Mutating a nanobody against a CDI immunity protein

The target is a CDI immunity protein domain-containing protein from Pseudomonadota.

Target sequence: MKNNIFLNLNKKSINNNHFVISIFFETIYQFETKDTLLECFKNITTTGHFGVIGAQYEKIDATRWIGDYEEVNGFEYIDKAPSIYFSVGDDFNPEELIIPINLAYHYFNIAISDFLIAHPEYQKKCKEIQKTYSQTNCSLHET

Starting nanobody, numbered sequentially along the chain: DVQLVESGGGLVQPGGSLRLSCAASESILSINIMAWYRQGPGEQRELVAVISIGGDTKYADSVKGRFTISRDNAKNMVYLLMSNLRPEDTAVYYCNRHRLGPWGQGTQVTVSS

Predicted structure:
Amino acid sequence: MKNNIFLNLNKKSINNNHFVISIFFETIYQFETKDTLLECFKNITTTGHFGVIGAQYEKIDATRWIGDYEEVNGFEYIDKAPSIYFSVGDDFNPEELIIPINLAYHYFNIAISDFLIAHPEYQKKCKEIQKTYSQTNCSLHET
Amino acid sequence: DVQLVESGGGLVQPGGSLRLSCAASESILSINIMAWYRQGPGEQRELVAVISIGGDTKYADSVKGRFTISRDNAKNMVYLLMSNLRPEDTAVYYCNRHRLGPWGQGTQVTVSS
Repeated sequence: MKNNIFLNLNKKSINNNHFVISIFFETIYQFETKDTLLECFKNITTTGHFGVIGAQYEKIDATRWIGDYEEVNGFEYIDKAPSIYFSVGDDFNPEELIIPINLAYHYFNIAISDFLIAHPEYQKKCKEIQKTYSQTNCSLHET
Repeated sequence: DVQLVESGGGLVQPGGSLRLSCAASESILSINIMAWYRQGPGEQRELVAVISIGGDTKYADSVKGRFTISRDNAKNMVYLLMSNLRPEDTAVYYCNRHRLGPWGQGTQVTVSS
């Protein structure tokens, strides 16, 4: 069993009552390879989807998604902003969350920074990926 | 943009076997999980089996030991081998990445004497 490395991410996501986000990254870190976790970090700005047993996400295409999302926490965001769906836990009875994509980029930026602290040998790859998240904290880059 | 097409269903006697196929329009299978769902008459769609990119699998209790999910990433194919079929396995079977749409037409499996 690996130590929990997502300390800063979990502080932010738990304060927002987004426990699904905390579970999502912990699941991948505990049960998958580091290369698989790097694919997870990369995919959100490329393909817009990723999935392993017990942890997946997909950007919502509101023009094509037909279903009963009304039970999913954060469903109201679909009509307000570009959004992303997360599913974690038991694939047969998952915990689910929808959030705006810009908030997801913010969470991913924190998560990849936590990963880099724990695994500094990945600095080059992580910094490259983080550049694709430019939408998540623009005020820090402008000063 | 990715299309998933189910095939291989049919009429089979109890105790029989079928292999369902799911064809993907591109190699998206190499970076995601894939799953089989089914919907029986008057029932809600239910998850039957999942397979990860690394080949890890998970099954509904009702099919464990009888069904086998597999993938051939080179062919962009996912399969469901169904053995020892029972009348309660009668359903339209669908493949997808998750429980939300869009859904294809599926493939009908009917288990009847």

Every structure and outcome below comes from computation rather than measurement.

1. If the binder carries L100A, it is predicted to bind about as strongly as the starting design, which remains the baseline. Leu100, in CDR3, lies against target Trp65, Tyr69 and Tyr85, whereas alanine only grazes Glu58 and Trp65. New contacts from binder His98 and Arg99 may offset the lost packing.

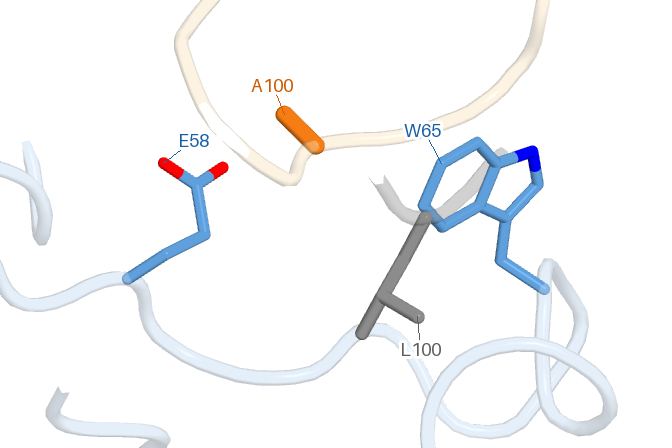
L100A near target Glu58 and Trp65, with the old binder overlaid on the new pose, the old side chain gray, the new one orange and target residues blue. The close-ups each come from a single predicted structure, whose polar contacts are dashed; the discussion ignores those that don't recur across predictions.

2. Should S52F be adopted, the target is expected to be held far more weakly. Ser52, in CDR2, only brushes target Ile53, and with phenylalanine the binder cannot be placed reliably. So slight an original contact does not explain the loss.

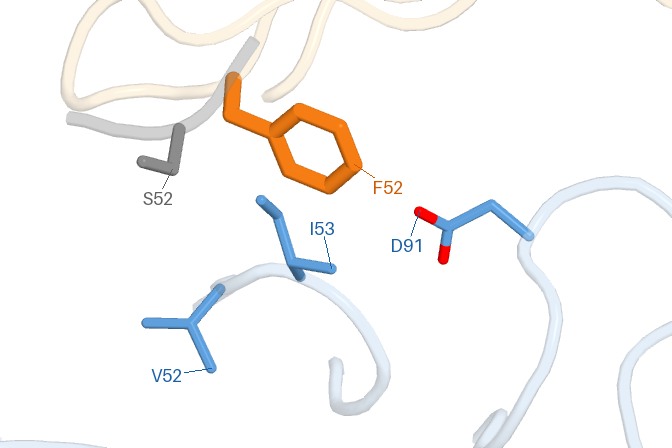
S52F near target Val52, Ile53 and Asp91.

3. Variant H98F has lower predicted affinity than the baseline. His98, in CDR3, rests against target Glu58 and hydrogen-bonds to it. The variant's pose is uncertain, but phenylalanine has no donor to offer a carboxylate, which probably accounts for the decline.

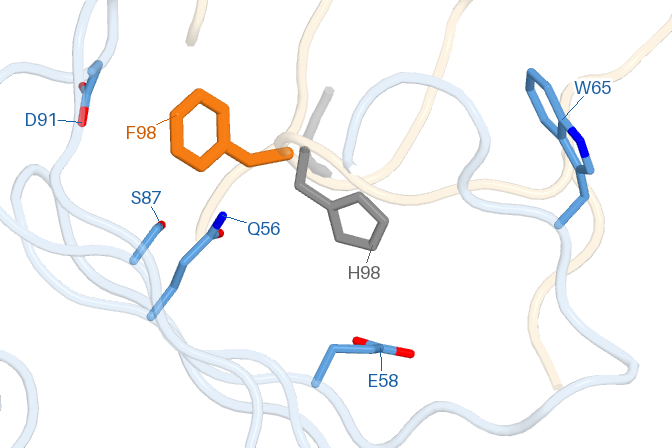
H98F near target Gln56, Glu58 and Trp65.

4. In the calculations, V50K weakens binding greatly. Val50, in CDR2, makes a nonpolar contact with target Ile53, and lysine yields no dependable complex. Burying a charge against that hydrocarbon side chain may be costly.

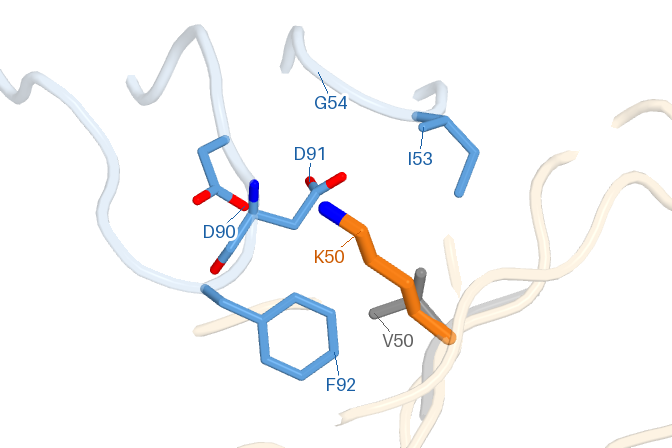
V50K overlaid on the baseline pose, near target Ile53, Asp91 and Phe92.

5. If the binder receives N32A/H98N/R99K/G101V, it is expected to bind about as strongly as before. In CDR1, Ala32 gives up asparagine's hydrogen bond to the backbone of target Gly51. In CDR3, Asn98 preserves the bond to target Glu58, while Lys99 keeps the salt bridge to target Glu96 and adds contacts with Asp68 and Tyr85. Binder Val101, like glycine, hardly meets the target. Gains and losses may cancel, and the set is not kept.

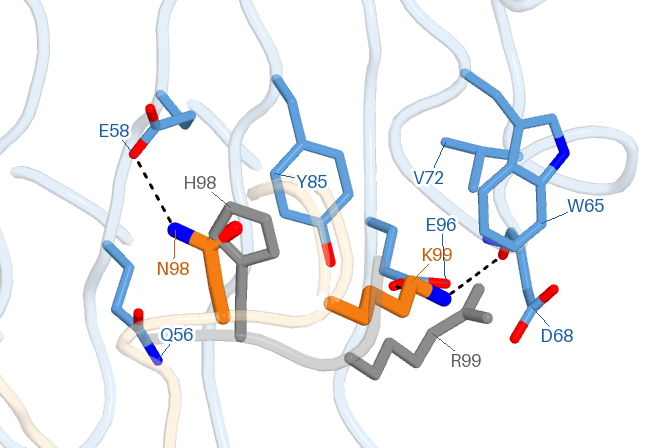
R99K and H98N near target Glu58, Asp68, Tyr85 and Glu96.

6. Should N32Y be introduced, a weaker hold is predicted. Binder Asn32 hydrogen-bonds to the backbone of target Gly51, whereas tyrosine leaves the docking uncertain. Its long phenolic side chain may fit poorly so close to the target's main chain.

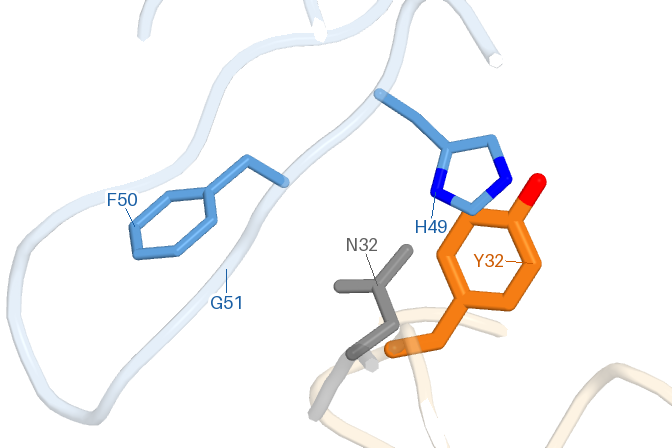
N32Y overlaid on the baseline pose, near target His49, Phe50 and Gly51.

7. Variant S52T falls below the baseline in computed affinity. Threonine keeps the hydroxyl of binder Ser52 and adds only a methyl group, yet no reliable pose emerges. Serine's faint contact with target Ile53 offers no clear explanation.

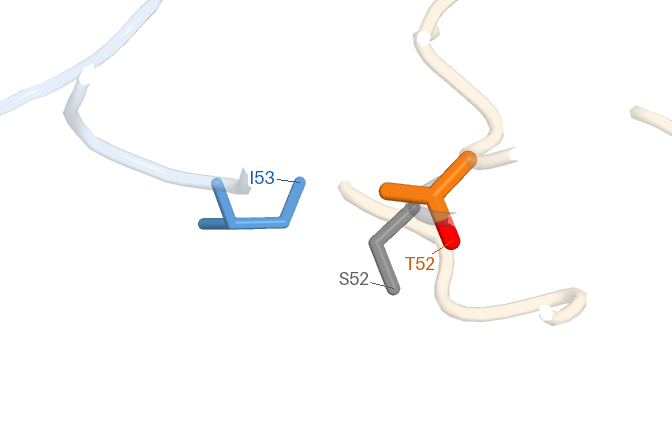
S52T near target Ile53.

8. Modelling predicts that S52R greatly weakens binding. A long, charged side chain replaces the binder's small serine beside target Ile53. Charge may be unwelcome there, but the variant's structure is too uncertain to confirm this.

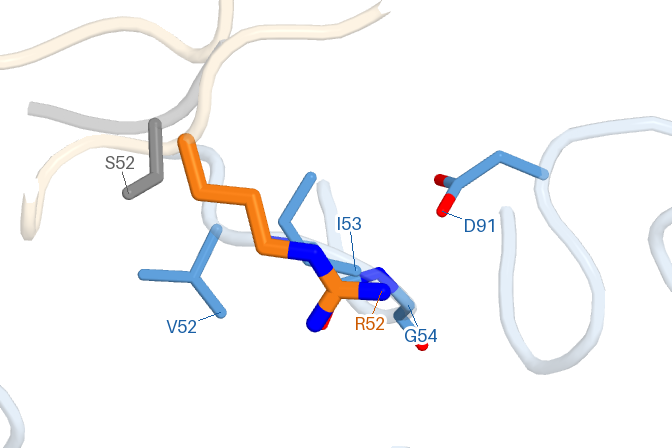
S52R overlaid on the baseline pose, near target Val52, Ile53 and Asp91.

9. If the binder carries G101D, it is predicted to bind far less strongly. Gly101, in CDR3, skims target Trp65 and Ile66, and aspartate gives no trustworthy pose. A carboxylate beside these nonpolar residues might shed water without finding a partner.

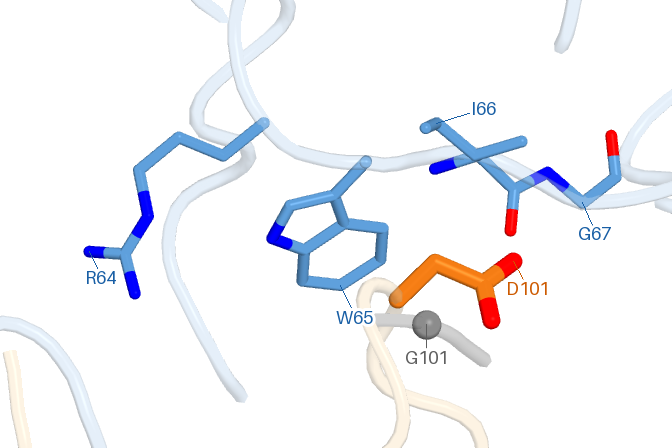
G101D overlaid on the baseline pose, near target Arg64, Trp65 and Ile66.

10. Should S52Y be adopted, the target is expected to be held about equally tightly, so serine stays. The binder's tyrosine lies against target Val52 and Ile53 and hydrogen-bonds to Asp91. That bond may explain why this ring is tolerated where phenylalanine is not. Elsewhere, binder Asp1 approaches the like-charged target Asp61, possibly offsetting any gain.

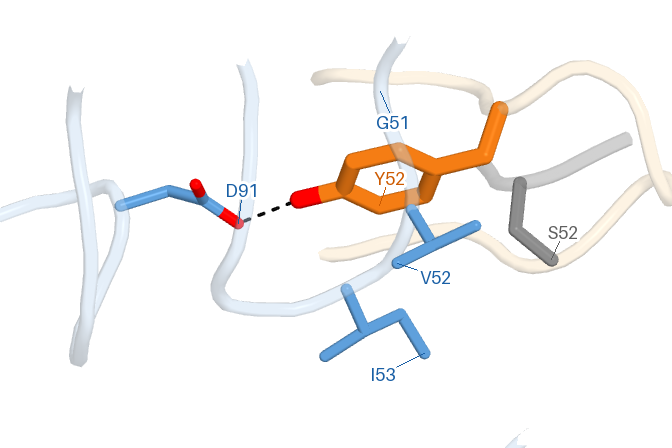
S52Y near target Val52, Ile53 and Asp91.

11. Variant V50Y has much lower predicted affinity than the baseline. The binder's compact valine against target Ile53 becomes a broad, rigid ring, and no convincing complex forms. Crowding is a plausible cause.

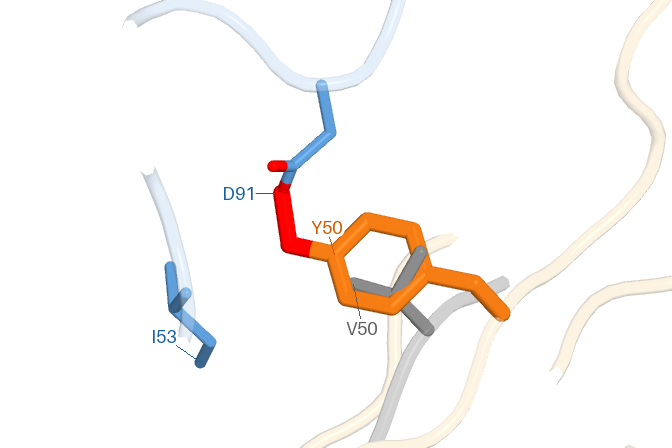
V50Y near target Ile53 and Asp91.

12. In the calculations, I33L/V50M/Y59T/L100V strengthens binding and becomes the baseline. In CDR1, Leu33 keeps isoleucine's contacts with target Gly51 and Val52 and adds Gln56. In CDR2, Met50 reaches target Asp91 as well as Ile53, while Thr59, like tyrosine, only grazes target Phe92. In CDR3, Val100 retains leucine's aromatic partners and adds target Glu58. Binder Lys58 also gains contact with target Ile53 and a salt bridge to Asp91. Better aliphatic packing may be responsible, but no single mutation can be credited.

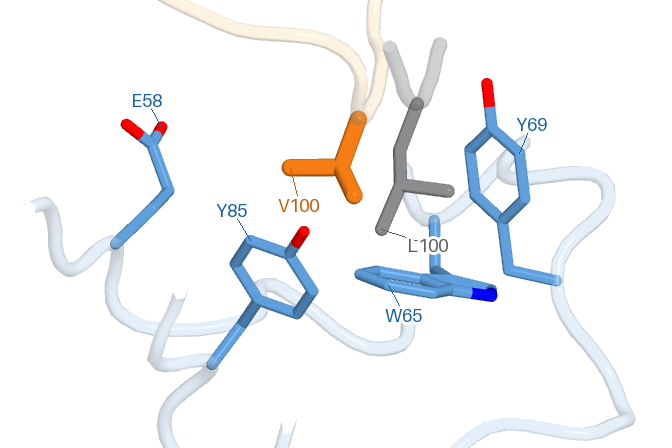
L100V near target Glu58, Trp65, Tyr69 and Tyr85.

13. If this baseline receives L33Y, it is expected to bind much less strongly. Tyrosine gains a hydrogen bond to target Gln56 but loses leucine's contact with Gly51. Binder His98 also loses its bond to target Glu58, and binder Arg99 leaves target Tyr69. The larger CDR1 residue appears to disturb the seating of CDR3.

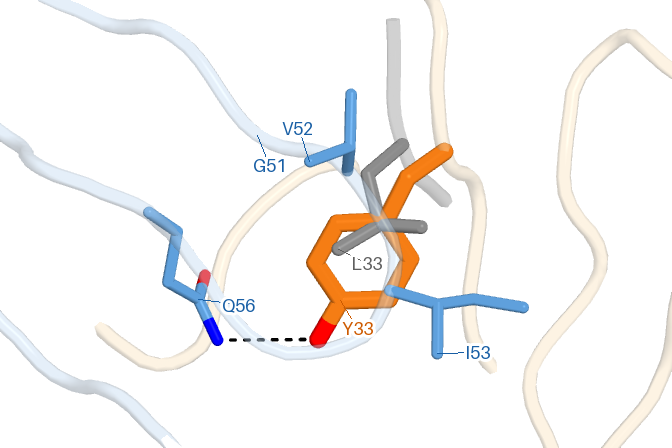
L33Y near target Gly51, Val52 and Gln56.

14. Should K58L be introduced, a tighter hold is predicted, and this variant becomes the baseline. Lys58, in CDR2, forms salt bridges with target Asp90 and Asp91 and touches Ile53 and Phe92. Leucine surrenders both bridges but nestles against Ile53, Asp91 and Phe92. Exposed salt bridges often contribute little, so nonpolar packing may matter more here. CDR3 also trades some contacts with target Trp65 and Tyr69 for new ones with Asp68, which could contribute.

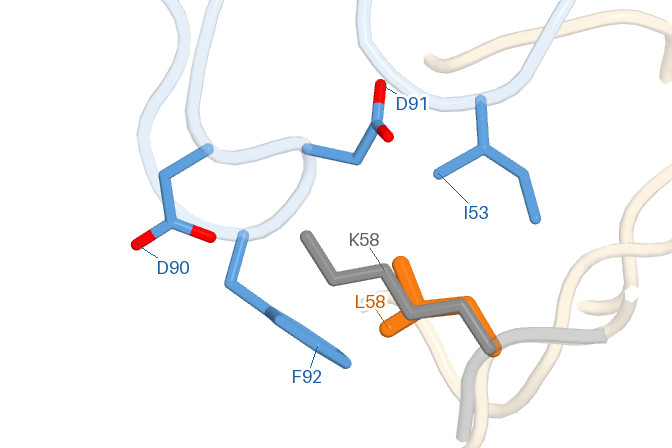
K58L near target Ile53, Asp90, Asp91 and Phe92.

15. Variant D56N/R97I/R99N/G101S falls far below the baseline in computed affinity. Asn56, in CDR2, removes a negative charge near target Glu32, and Ser101 replaces a binder glycine whose backbone bonds to target Asp68. The other mutations remove the salt bridges from binder Arg97 and Arg99 to target Glu58 and Glu96, respectively. Their loss is a likely cause, although simultaneous changes and an unreliable pose prevent a firm assignment.

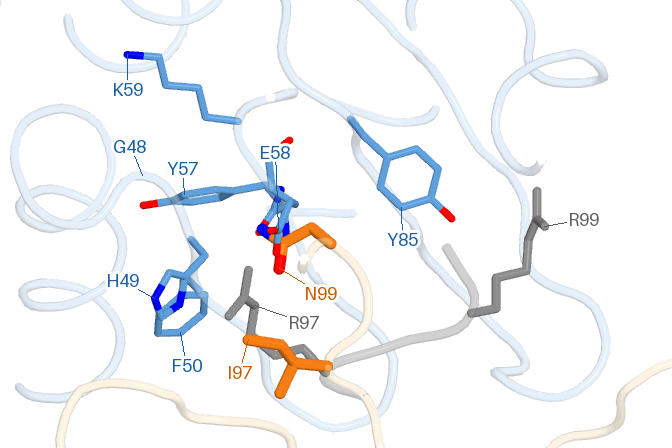
R99N and R97I overlaid on the baseline pose, near target His49, Glu58 and Tyr85.

16. Modelling predicts that H98N strengthens binding, and it joins the baseline. Asparagine keeps this CDR3 position's hydrogen bond to target Glu58 without histidine's packing, while binder Val100 and Gly101 lose their contacts with target Asp68. The contacts alone do not explain the gain, though a smaller donor may make the bond with less strain.

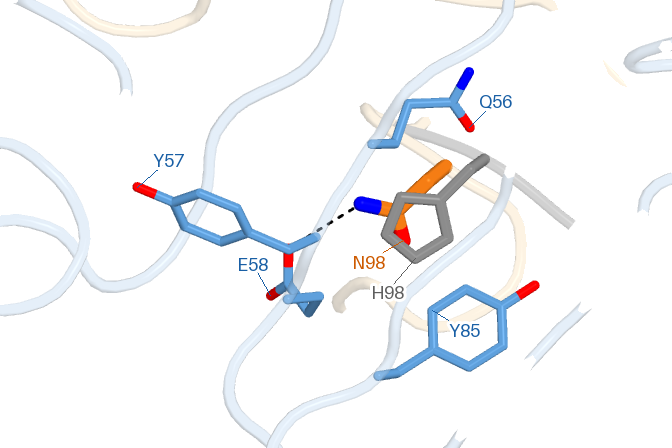
H98N near target Gln56, Glu58 and Tyr85.

17. If the binder carries L33F, it is predicted to bind far less strongly. Phenylalanine retains leucine's contacts with target Gly51, Val52 and Gln56 but loses Ile53. Binder Arg99 loses a hydrogen bond to target Tyr85, while binder Pro102 meets target Arg64. As with tyrosine, a ring here seems to shift CDR3.

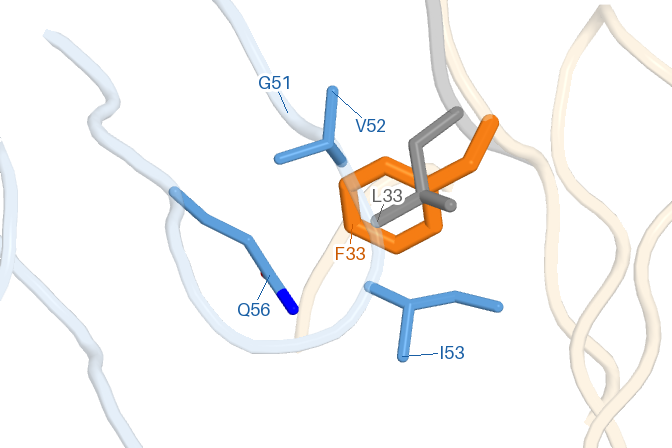
L33F near target Gly51, Val52, Ile53 and Gln56.

18. Should N32H be adopted, the target is expected to be held about equally tightly, so asparagine stays. In the current baseline, binder Asn32 hydrogen-bonds to target Glu39 and rests on Phe50. Histidine reproduces both interactions and adds contact with target Thr36, apparently to little benefit.

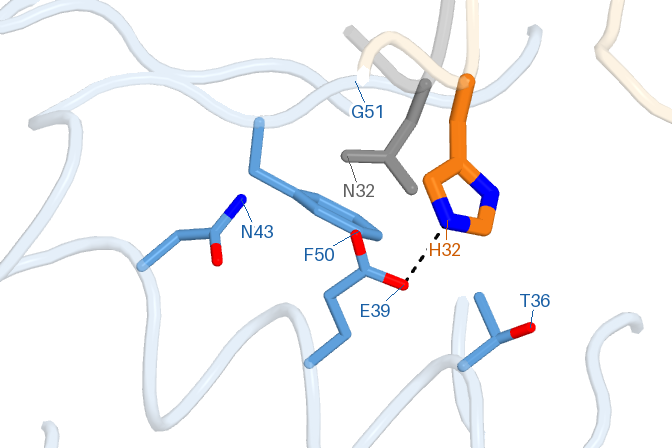
N32H near target Thr36, Glu39 and Phe50.

The best design is variant 16, which carries I33L/V50M/K58L/Y59T/H98N/L100V. It is predicted to bind far more strongly than the starting nanobody, with a confidently modelled interface.

Final sequence: DVQLVESGGGLVQPGGSLRLSCAASESILSINLMAWYRQGPGEQRELVAMISIGGDTLTADSVKGRFTISRDNAKNMVYLLMSNLRPEDTAVYYCNRNRVGPWGQGTQVTVSS

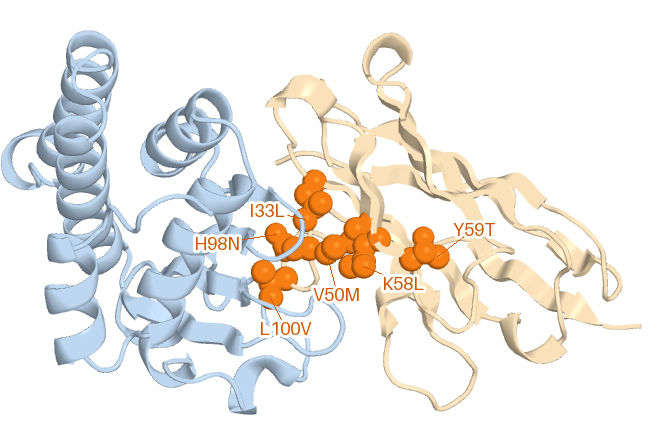
The final complex, with the target pale blue, the binder pale orange and side chains that differ from the start as orange spheres.

The predictions favor a CDR3 that complements the target's acidic residues. Binder Arg97 and Arg99 supply positive charges for target Glu58 and Glu96, and position 98 does best with a small hydrogen-bond donor, asparagine. Beside them, binder Val100 fits against target Glu58, Ile60, Tyr69 and Tyr85.

Elsewhere they favor aliphatic side chains: binder Leu33 against target Gly51, Val52, Ile53 and Gln56, and binder Leu58 against target Ile53, Asp91 and Phe92. Binder Leu47, Met50 and Ala60 help cover the latter patch, although methionine's benefit is never isolated. Binder position 32 accepts asparagine or histidine as a partner for target Glu39.

On the binder, the predictions argue against aromatic rings at 33, tyrosine at 32, lysine or tyrosine at 50, phenylalanine at 98, aspartate at 101 and, less certainly, removing both positive charges at 97 and 99. At 52 they accept serine or tyrosine and disfavor phenylalanine, threonine and arginine.